# Design review: a helical minibinder against SaeR

The starting design is a 66-residue minibinder with three helices. Helix 1 is rich in lysine, and an acidic stretch leads into helix 3, which is crowded with aromatic and other nonpolar side chains. It has no reliable modeled position on its target, the response regulator SaeR.

Target sequence: MPRVLVVDDDPMVCVAIEVCLQRQGFEVTVADGGESGMRALDNDIFDVMLVDVFMPHMRGFEAIRVFHERAPDIPVIAMSGYAFANADRAPDFLRMTIELGASACLRKPFTPQALIAAVNECIAKSAPSARLSK

Starting binder sequence: NKLKRYKSLLKLMKKKAKTFKNKEKAEKLVKRFEDLLKKREEGDDDDDEDLLILFAEFAYFYLFNN

Predicted complex (target, then binder):
């Protein structure tokens, strides 16, 4: 059963993602911030991480870099907030998160289908056993 | 404890409901959650499933803009 870590300080986002992915057969762990996300990585193994870039005390690039450095073998999907804090440079910021190690980006709001596709694609790239799963 | 957590979720739902496109749907979900939570405070059934279902429905519409 693929295991997903969701790191977002907004419990609405966490619960919505959890419900969506559990319906797809994923085991989901929720963390409400950078510290709890790091503790989750210390205590469990995950196949993909979804990490919000607008968390308090860990902003933007720093969040993606910290999580990728802690667990470089686990693909990171960066989640960006609406309009990236009102900056006109939102596309450049999303590109920079990929340069810091993110495997994909999802811009809020996104569809359930986009979420499921991003997760499945990240897992497929890092898990060649998908062709051999029973 | 769980009751304190659910009260915090209710506060968050009320805040987020102001930003919904369909405010009537949001307000109905908030009221149902609030009513169930009051019954839990009065020592009613300790089954959290209905509360979690309502919160999940609210959260789903919030994130996915339904």
């Amino acid at each position: 059963m693929p295991r997903v870590l969701v790191v977002d300080d907004d419990p609405m986002v966490c619960v919505a993602i959890e419900v969506c992915l559990q319906r797809q057969g994923f085991e989901v762990t929720v963390a409400d911030g950078g510290e709890s996300g790091m503790r989750a990585l210390d205590n469990d193994i995950f196949d993909v991480m979804l990490v919000d870039v607008f968390m308090p005390h860990m902003r933007g690039f720093e969040a993606i870099r910290v999580f990728h450095e802690r667990a470089p073998d686990i693909p990171v999907i960066a989640m960006s907030g609406y309009a990236f804090a009102n900056a006109d440079r939102a596309p450049d910021f999303l590109r920079m998160t990929i340069e810091l190690g993110a495997s994909a980006c999802l811009r809020k709001p996104f569809t359930p289908q986009a979420l499921i596709a991003a997760v499945n694609e990240c897992i497929a790239k890092s898990a060649p056993s998908a062709r051999l799963s029973k | 404890n769980k009751l304190k957590r659910y009260k915090s979720l209710l506060k968050l739902m009320k805040k987020k409901a102001k930003t919904f496109k369909n405010k009537e749907k949001a307000e109905k979900l908030v009221k149902r959650f609030e009513d169930l939570l009051k019954k839990r405070e009065e020592g009613d059934d300790d089954d959290d499933e209905d509360l979690l279902i309502l919160f999940a429905e609210f959260a789903y519409f919030y994130l996915f803009n339904n």

All structures here are computed, and every verdict on binding is a prediction drawn from a modeled interface, with nothing measured. Each variant is compared with the parent sequence, meaning the best design up to that point. Mutations always refer to the binder.

## The binder's C-terminal end and helix 1

The first variant changes N to Q at position 66, and it scores about level with the parent sequence. This final residue gains one methylene and keeps its amide. Neither version docks convincingly, so there are no contacts to compare, and the mutation is not kept.

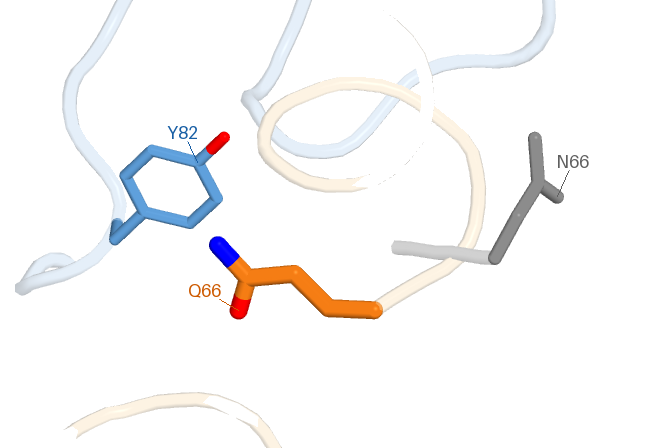
N to Q at position 66 near the target's Y82, with the old binder laid onto the new pose; in the close-ups the old side chain is gray, the new one orange and the target's residues blue. The close-ups each come from a single predicted structure, whose polar contacts are dashed; a bond that most other predictions lack is treated as absent in the text.

Changing K to Q at position 16, F to H at position 58 and Y to M at position 62 gives a variant that scores below the parent sequence. Helix 1 loses a positive charge, while helix 3 trades one ring for a more polar one and another for a flexible chain. The placement remains uncertain, so contacts cannot explain the decline.

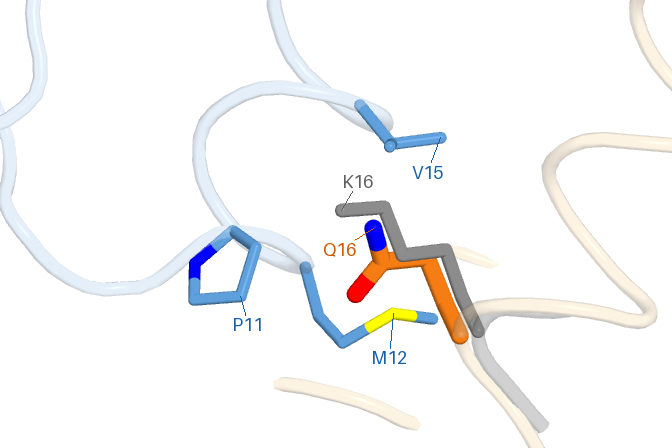
K to Q at position 16 with the target's P11, M12 and V15, the old binder laid onto the new pose.

The next variant alters helix 3 alone, with Y to L at position 60, Y to F at position 62 and L to E at position 63. It also scores below the parent sequence. Two hydroxyls go and a charge enters a nonpolar stretch, but without a trustworthy pose the loss cannot be traced to any of them.

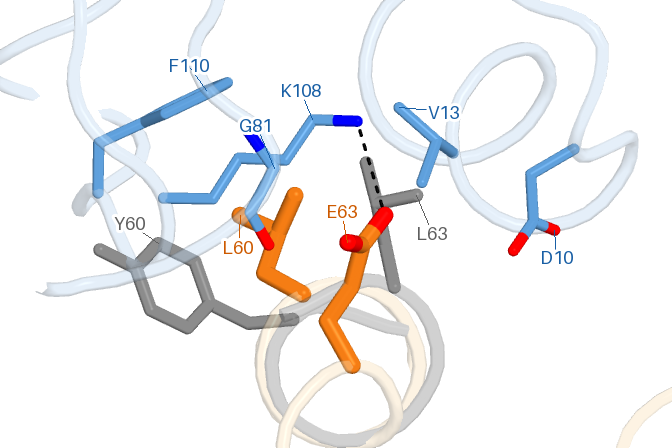
L to E at position 63 and Y to L at position 60 with the target's D10, V13, G81, K108 and F110, the old binder laid onto the new pose.

With T to N at position 19, the score stays about where it was. One small polar residue replaces another in helix 1, and the binder is still not placed with confidence. The starting design remains the parent sequence.

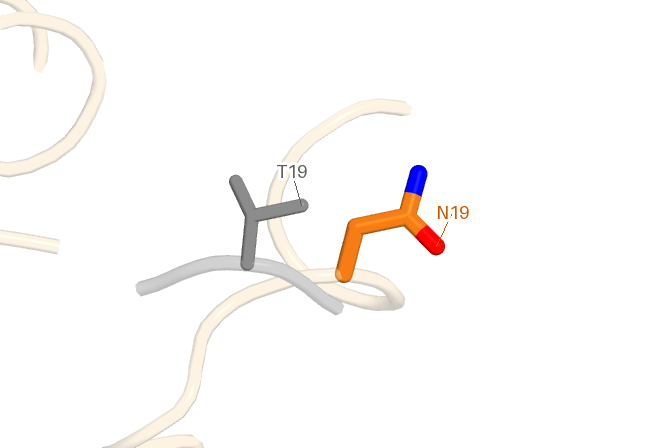
T to N at position 19, with no target residue close enough to be drawn.

A variant combining L to Q at position 9, A to S at position 59 and N to Q at position 66 scores far above the parent sequence and replaces it. The binder now has a credible pose, with helix 3 lying across a largely nonpolar face of SaeR. Of the new residues, only S59 makes steady contact, resting against the target's M12 and V15, where a small side chain plausibly lets the helices approach closely. The binder's Q9 and Q66 make no lasting contact. The change at position 66 did little alone, but nothing separates the other two, so the gain belongs to the set.

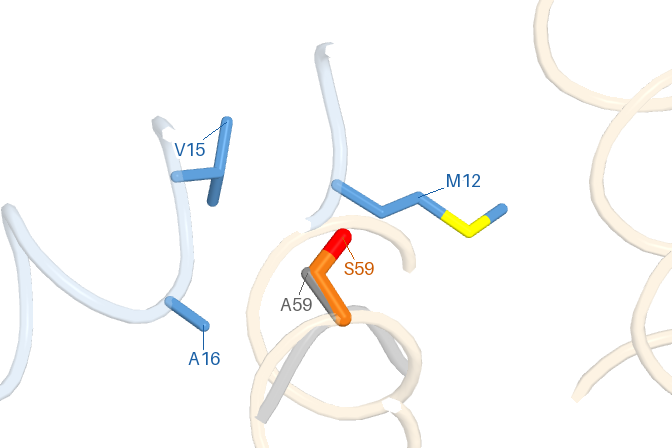
A to S at position 59 with the target's M12, V15 and A16.

## Helix 3 and the target's nonpolar face

Mutating F to M at position 55, S to N at position 59 and F to L at position 64 produces a score far below the parent sequence. In the parent sequence, the binder's F55 and S59 both lie against the target's M12 and V15. The binder's F64 reaches a hollow formed by the target's A16, C20, F110, T111, P112 and L115. The variant removes two rings, enlarges a small contact residue and no longer docks reliably. Any of these changes could contribute.

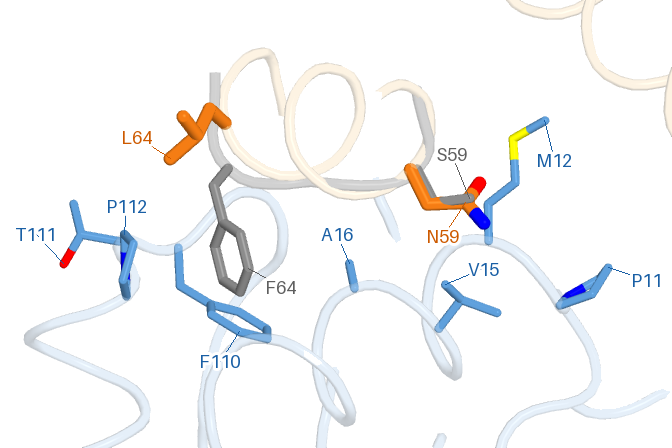
F to L at position 64 and S to N at position 59 with the target's P11, M12, V15, A16, F110, T111 and P112, the variant laid onto the earlier design's pose.

F to M at position 64, made alone, scores far below the parent sequence too. This mutation is enough to lose the defined pose, and with it the packing that spans the target's A16 and C20 on one side and F110 through L115 on the other. Methionine is nonpolar, so greasiness alone seems insufficient. The hollow probably needs the broad, rigid surface of a phenyl ring.

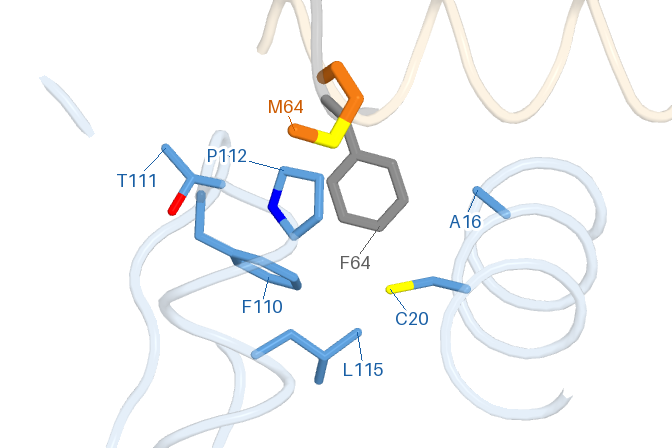
F to M at position 64 with the target's A16, C20, F110, T111, P112 and L115, the variant laid onto the earlier design's pose.

## Around the target's D10 and M12

K to R at position 16 scores above the parent sequence and is carried forward. The lysine, in helix 1, lies against the target's M12. Arginine keeps that contact and adds a salt bridge to the target's D10. Since both side chains are positive, the likely advantage is geometric: the guanidinium group reaches a little farther and offers several hydrogen-bond donors to a carboxylate.

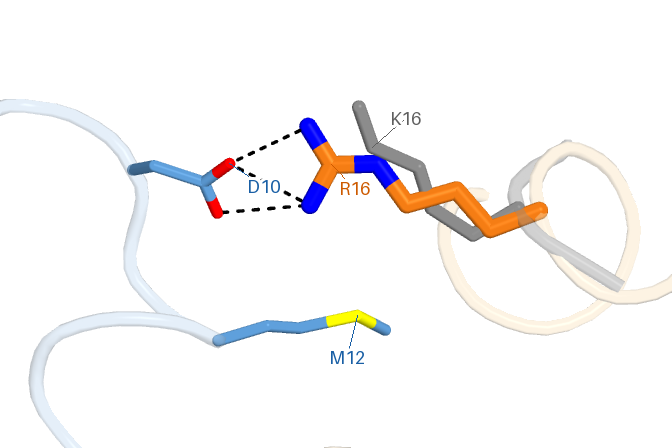
K to R at position 16 with the target's D10 and M12.

The variant with F to Y at position 55 scores on a par with the parent sequence. Either ring covers the target's M12 and V15, and the added hydroxyl finds no new partner. The site appears to accept both aromatics, and phenylalanine stays.

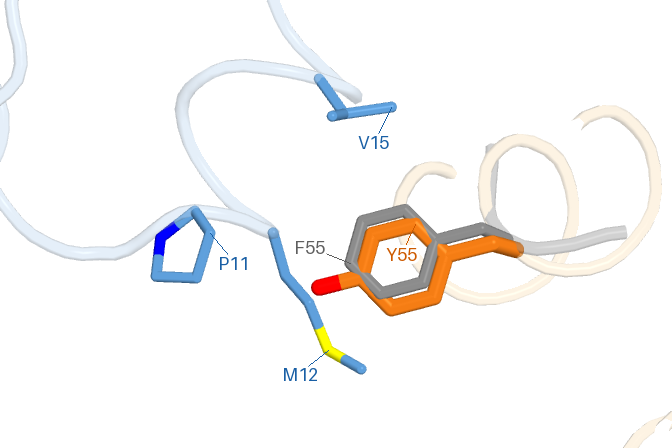
F to Y at position 55 with the target's P11, M12 and V15.

Changing M to I at position 13 puts the score below the parent sequence. The binder's methionine sits against the target's M12, whereas isoleucine only grazes it. The shorter, branched side chain probably cannot span the gap from helix 1, so methionine is retained.

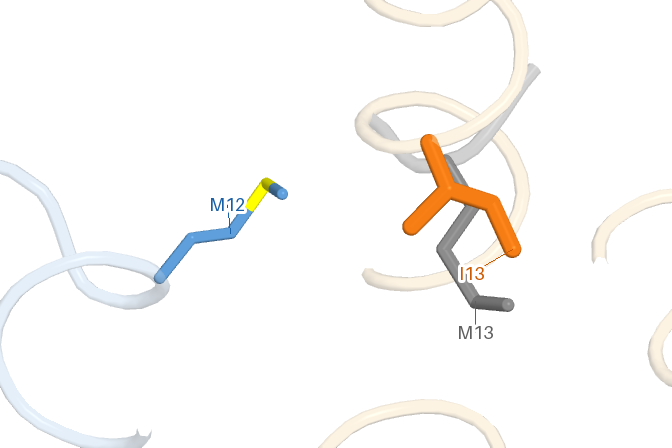
M to I at position 13 with the target's M12.

Three phenylalanines enter together in the next variant: S to F at position 59, L to F at position 63 and Q to F at position 66. It scores far below the parent sequence, and its placement becomes uncertain. The binder's S59 had been close against the target's M12 and V15, L63 had fitted among the target's V13, A16, I17 and F110, and Q66 had just brushed the target's P109. Crowding at the first two sites is a reasonable explanation, although the mutations are not tested apart.

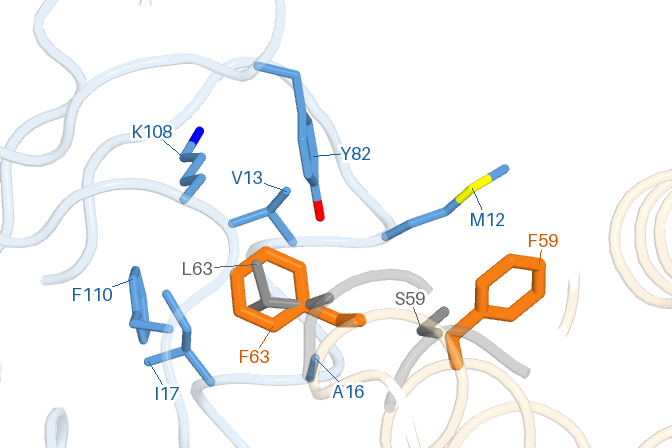
L to F at position 63 and S to F at position 59 with the target's M12, V13, A16, I17, Y82, K108 and F110.

## The binder's outer surface and the edges of the site

N to S at position 1, K to L at position 2 and F to E at position 61 together score above the parent sequence, and all three are adopted. None of these positions holds a steady contact with SaeR before or after, so the contacts do not explain the gain. Replacing an unused aromatic on helix 3 with a charged residue might discourage competing orientations, or the N-terminal changes might steady the fold. Both ideas are conjecture.

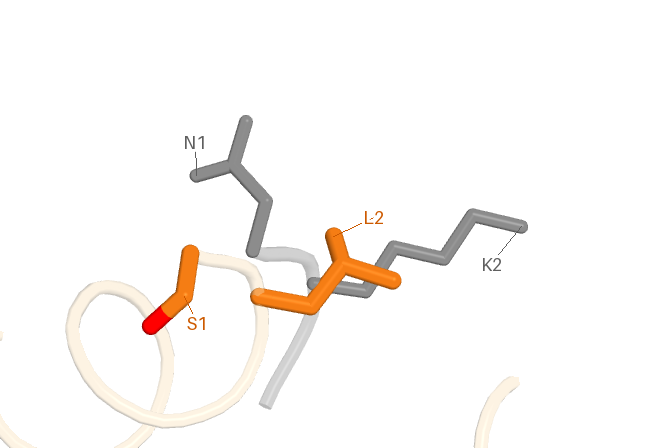
N to S at position 1 and K to L at position 2, with no target residue close enough to be drawn.

Next come R to Y at position 16, F to Y at position 58 and Q to L at position 66, which score far below the parent sequence. Both new tyrosines still touch the target's M12, but the salt bridge to the target's D10 is gone. The binder's L12 and M13 also lose their hold on the target's M12, and L66 gives up the contact that glutamine now makes with the target's P109. A new hydrogen bond from the binder's Y62 to the target's D10 does not make up the difference. The pattern suggests a loosening of helix 1, consistent with the earlier benefit of arginine, though the other mutations may share the cost.

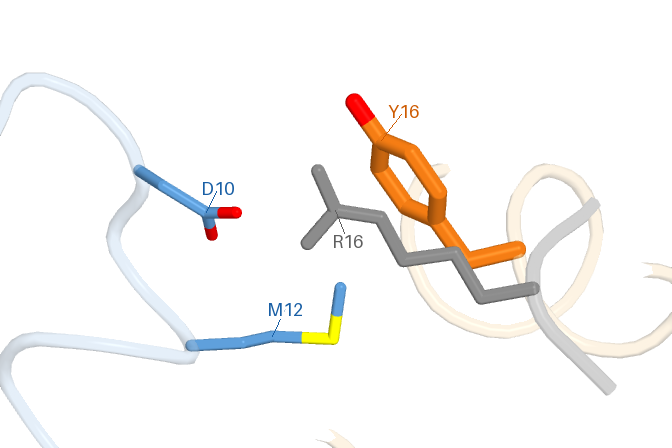
R to Y at position 16 with the target's D10 and M12.

A variant with Y to I at position 60, Y to V at position 62 and Q to Y at position 66 falls far below the parent sequence in score. The binder's Y60 had covered the target's V19, C20 and P112; isoleucine meets the target's A16 and V19 but no longer reaches C20 or P112. The binder's V62 still touches the target's M12 and gains a backbone hydrogen bond to the target's Y82, while Y66 lies against the target's Y82 and P109. These new contacts at the edge may be worth less than the aromatic coverage given up.

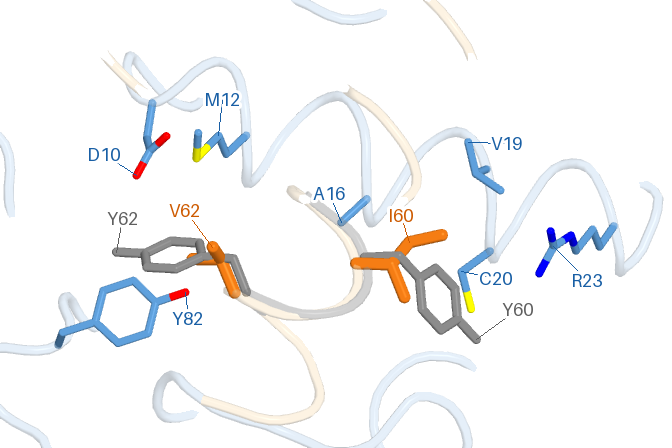
Y to I at position 60 and Y to V at position 62 with the target's D10, M12, A16, V19, C20, R23 and Y82.

Combining K to F at position 11, K to R at position 23 and F to Y at position 55 leaves the score essentially unchanged. The first two positions, in helices 1 and 2, stay clear of the target. In the current parent sequence, F55 touches the target's P11 as well as M12 and V15. Tyrosine keeps only the latter two, with no evident net cost, and the set is not adopted.

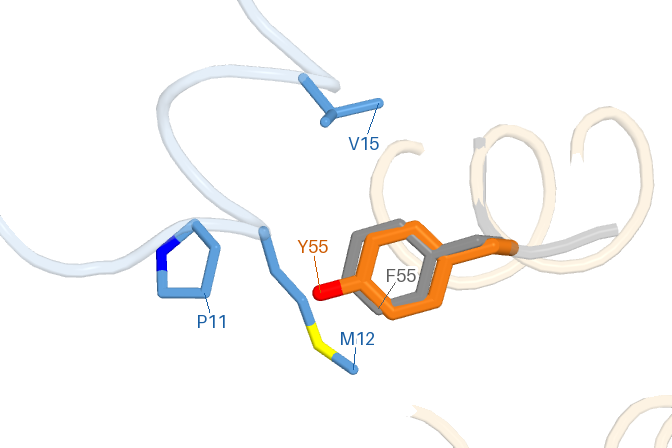
F to Y at position 55 with the target's P11, M12 and V15.

A related variant has K to F at position 11, K to S at position 28 and F to Y at position 55, and again scores about even with the parent sequence. Positions 11 and 28 have no steady partner on SaeR. Both Y55 and the binder's L12 lose contact with the target's P11, which suggests that this proline is a dispensable edge of the site. The parent sequence stands.

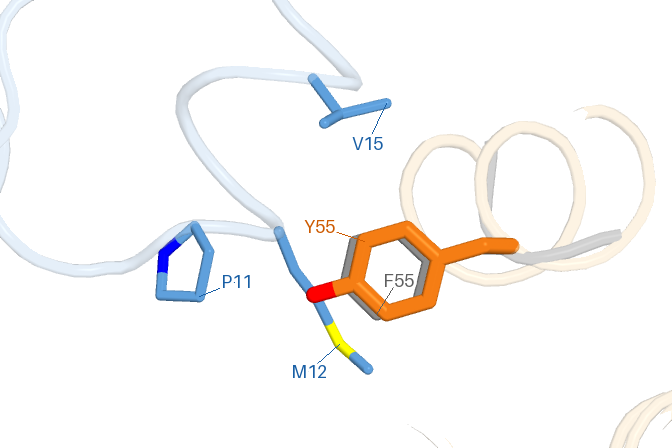
F to Y at position 55, from the variant that also alters positions 11 and 28, with the target's P11, M12 and V15.

## The core contacts of helix 3

F to I at position 64 scores far below the parent sequence. As with methionine, the binder can no longer be placed with confidence. Isoleucine is shorter than phenylalanine and branches near the backbone, so it probably cannot fill the space between the target's A16, C20, F110, P112 and L115.

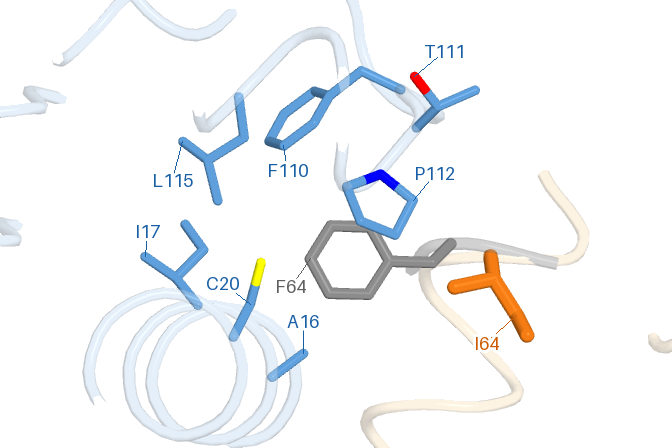
F to I at position 64 with the target's A16, I17, C20, F110, T111, P112 and L115, the variant laid onto the earlier design's pose.

With L to V at position 12, S to M at position 59 and Y to W at position 62, the score drops far below the parent sequence. All three original residues touch the target's M12, with the binder's L12 also meeting P11 and S59 meeting V15. One shrinks, two grow, and no dependable pose remains. Every enlargement of S59 has accompanied such a loss, which hints at a tight space, but each has come with other mutations.

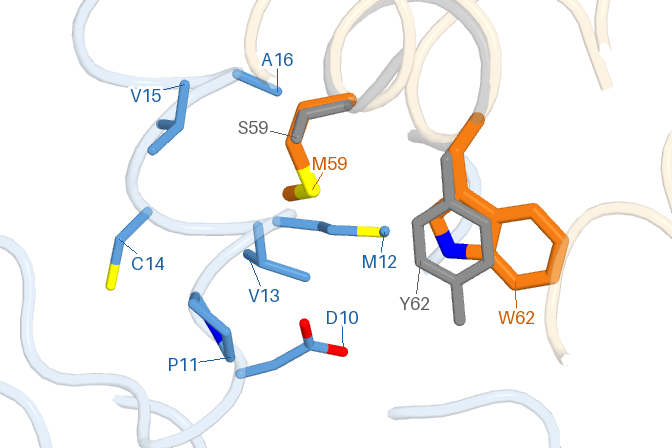
S to M at position 59 and Y to W at position 62 with the target's D10, P11, M12, V13, C14, V15 and A16, the variant laid onto the earlier design's pose.

L to F at position 63, F to Y at position 64 and Q to N at position 66 give a variant that scores far below the parent sequence. It has no settled pose to preserve the binder's L63 contacts around the target's V13 and I17, the F64 contacts in the neighboring hollow, or the Q66 contact with the target's P109. A ring at position 63 may be too bulky, and a hydroxyl at position 64 may be hard to bury among nonpolar residues. This variant cannot distinguish the two.

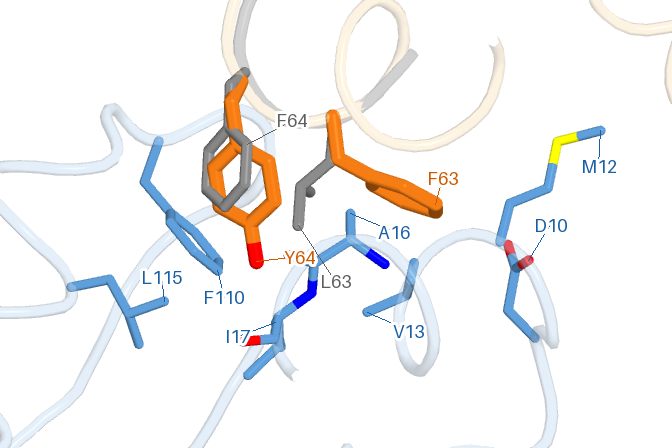
F to Y at position 64 and L to F at position 63 with the target's D10, M12, V13, A16, I17, F110 and L115, the variant laid onto the earlier design's pose.

## What SaeR wants from a binder

The best design is the parent sequence established by the mutations at positions 1, 2 and 61. It carries S1, L2, Q9, R16, S59, E61 and Q66, scores far above the starting design and has a confidently predicted interface.

Final binder sequence: SLLKRYKSQLKLMKKRAKTFKNKEKAEKLVKRFEDLLKKREEGDDDDDEDLLILFAEFSYEYLFNQ

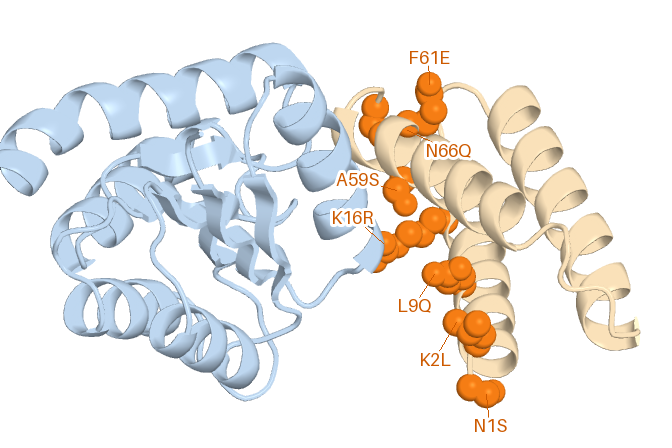
The whole final complex, with the target pale blue, the binder pale orange and the side chains that differ from the start as orange spheres.

The predictions favor a helix that lays closely fitted nonpolar side chains across the target's M12 to C20 stretch and the neighboring F110 to L115 segment. Phenylalanine at binder position 64 has the clearest support, since methionine and isoleucine each cause a large predicted loss on their own. Leucine at position 63, tyrosine at position 60 and a small residue at position 59 are also favored, on the weaker evidence of combined mutations.

The target's M12 is the other focus, surrounded by the binder's L12, M13, R16, F55, F58, S59 and Y62. Here the predictions prefer the reach of methionine at position 13 and an arginine at position 16 that pairs with the target's D10. Position 55 accepts phenylalanine or tyrosine.

The changes to avoid, by these predictions, are replacing the ring at position 64, shortening position 13, giving up the salt bridge, and probably adding bulk at positions 59 or 63. Positions 11, 23 and 28 look tolerant, while other changes away from the contact face can still shift predicted binding and are worth testing one at a time.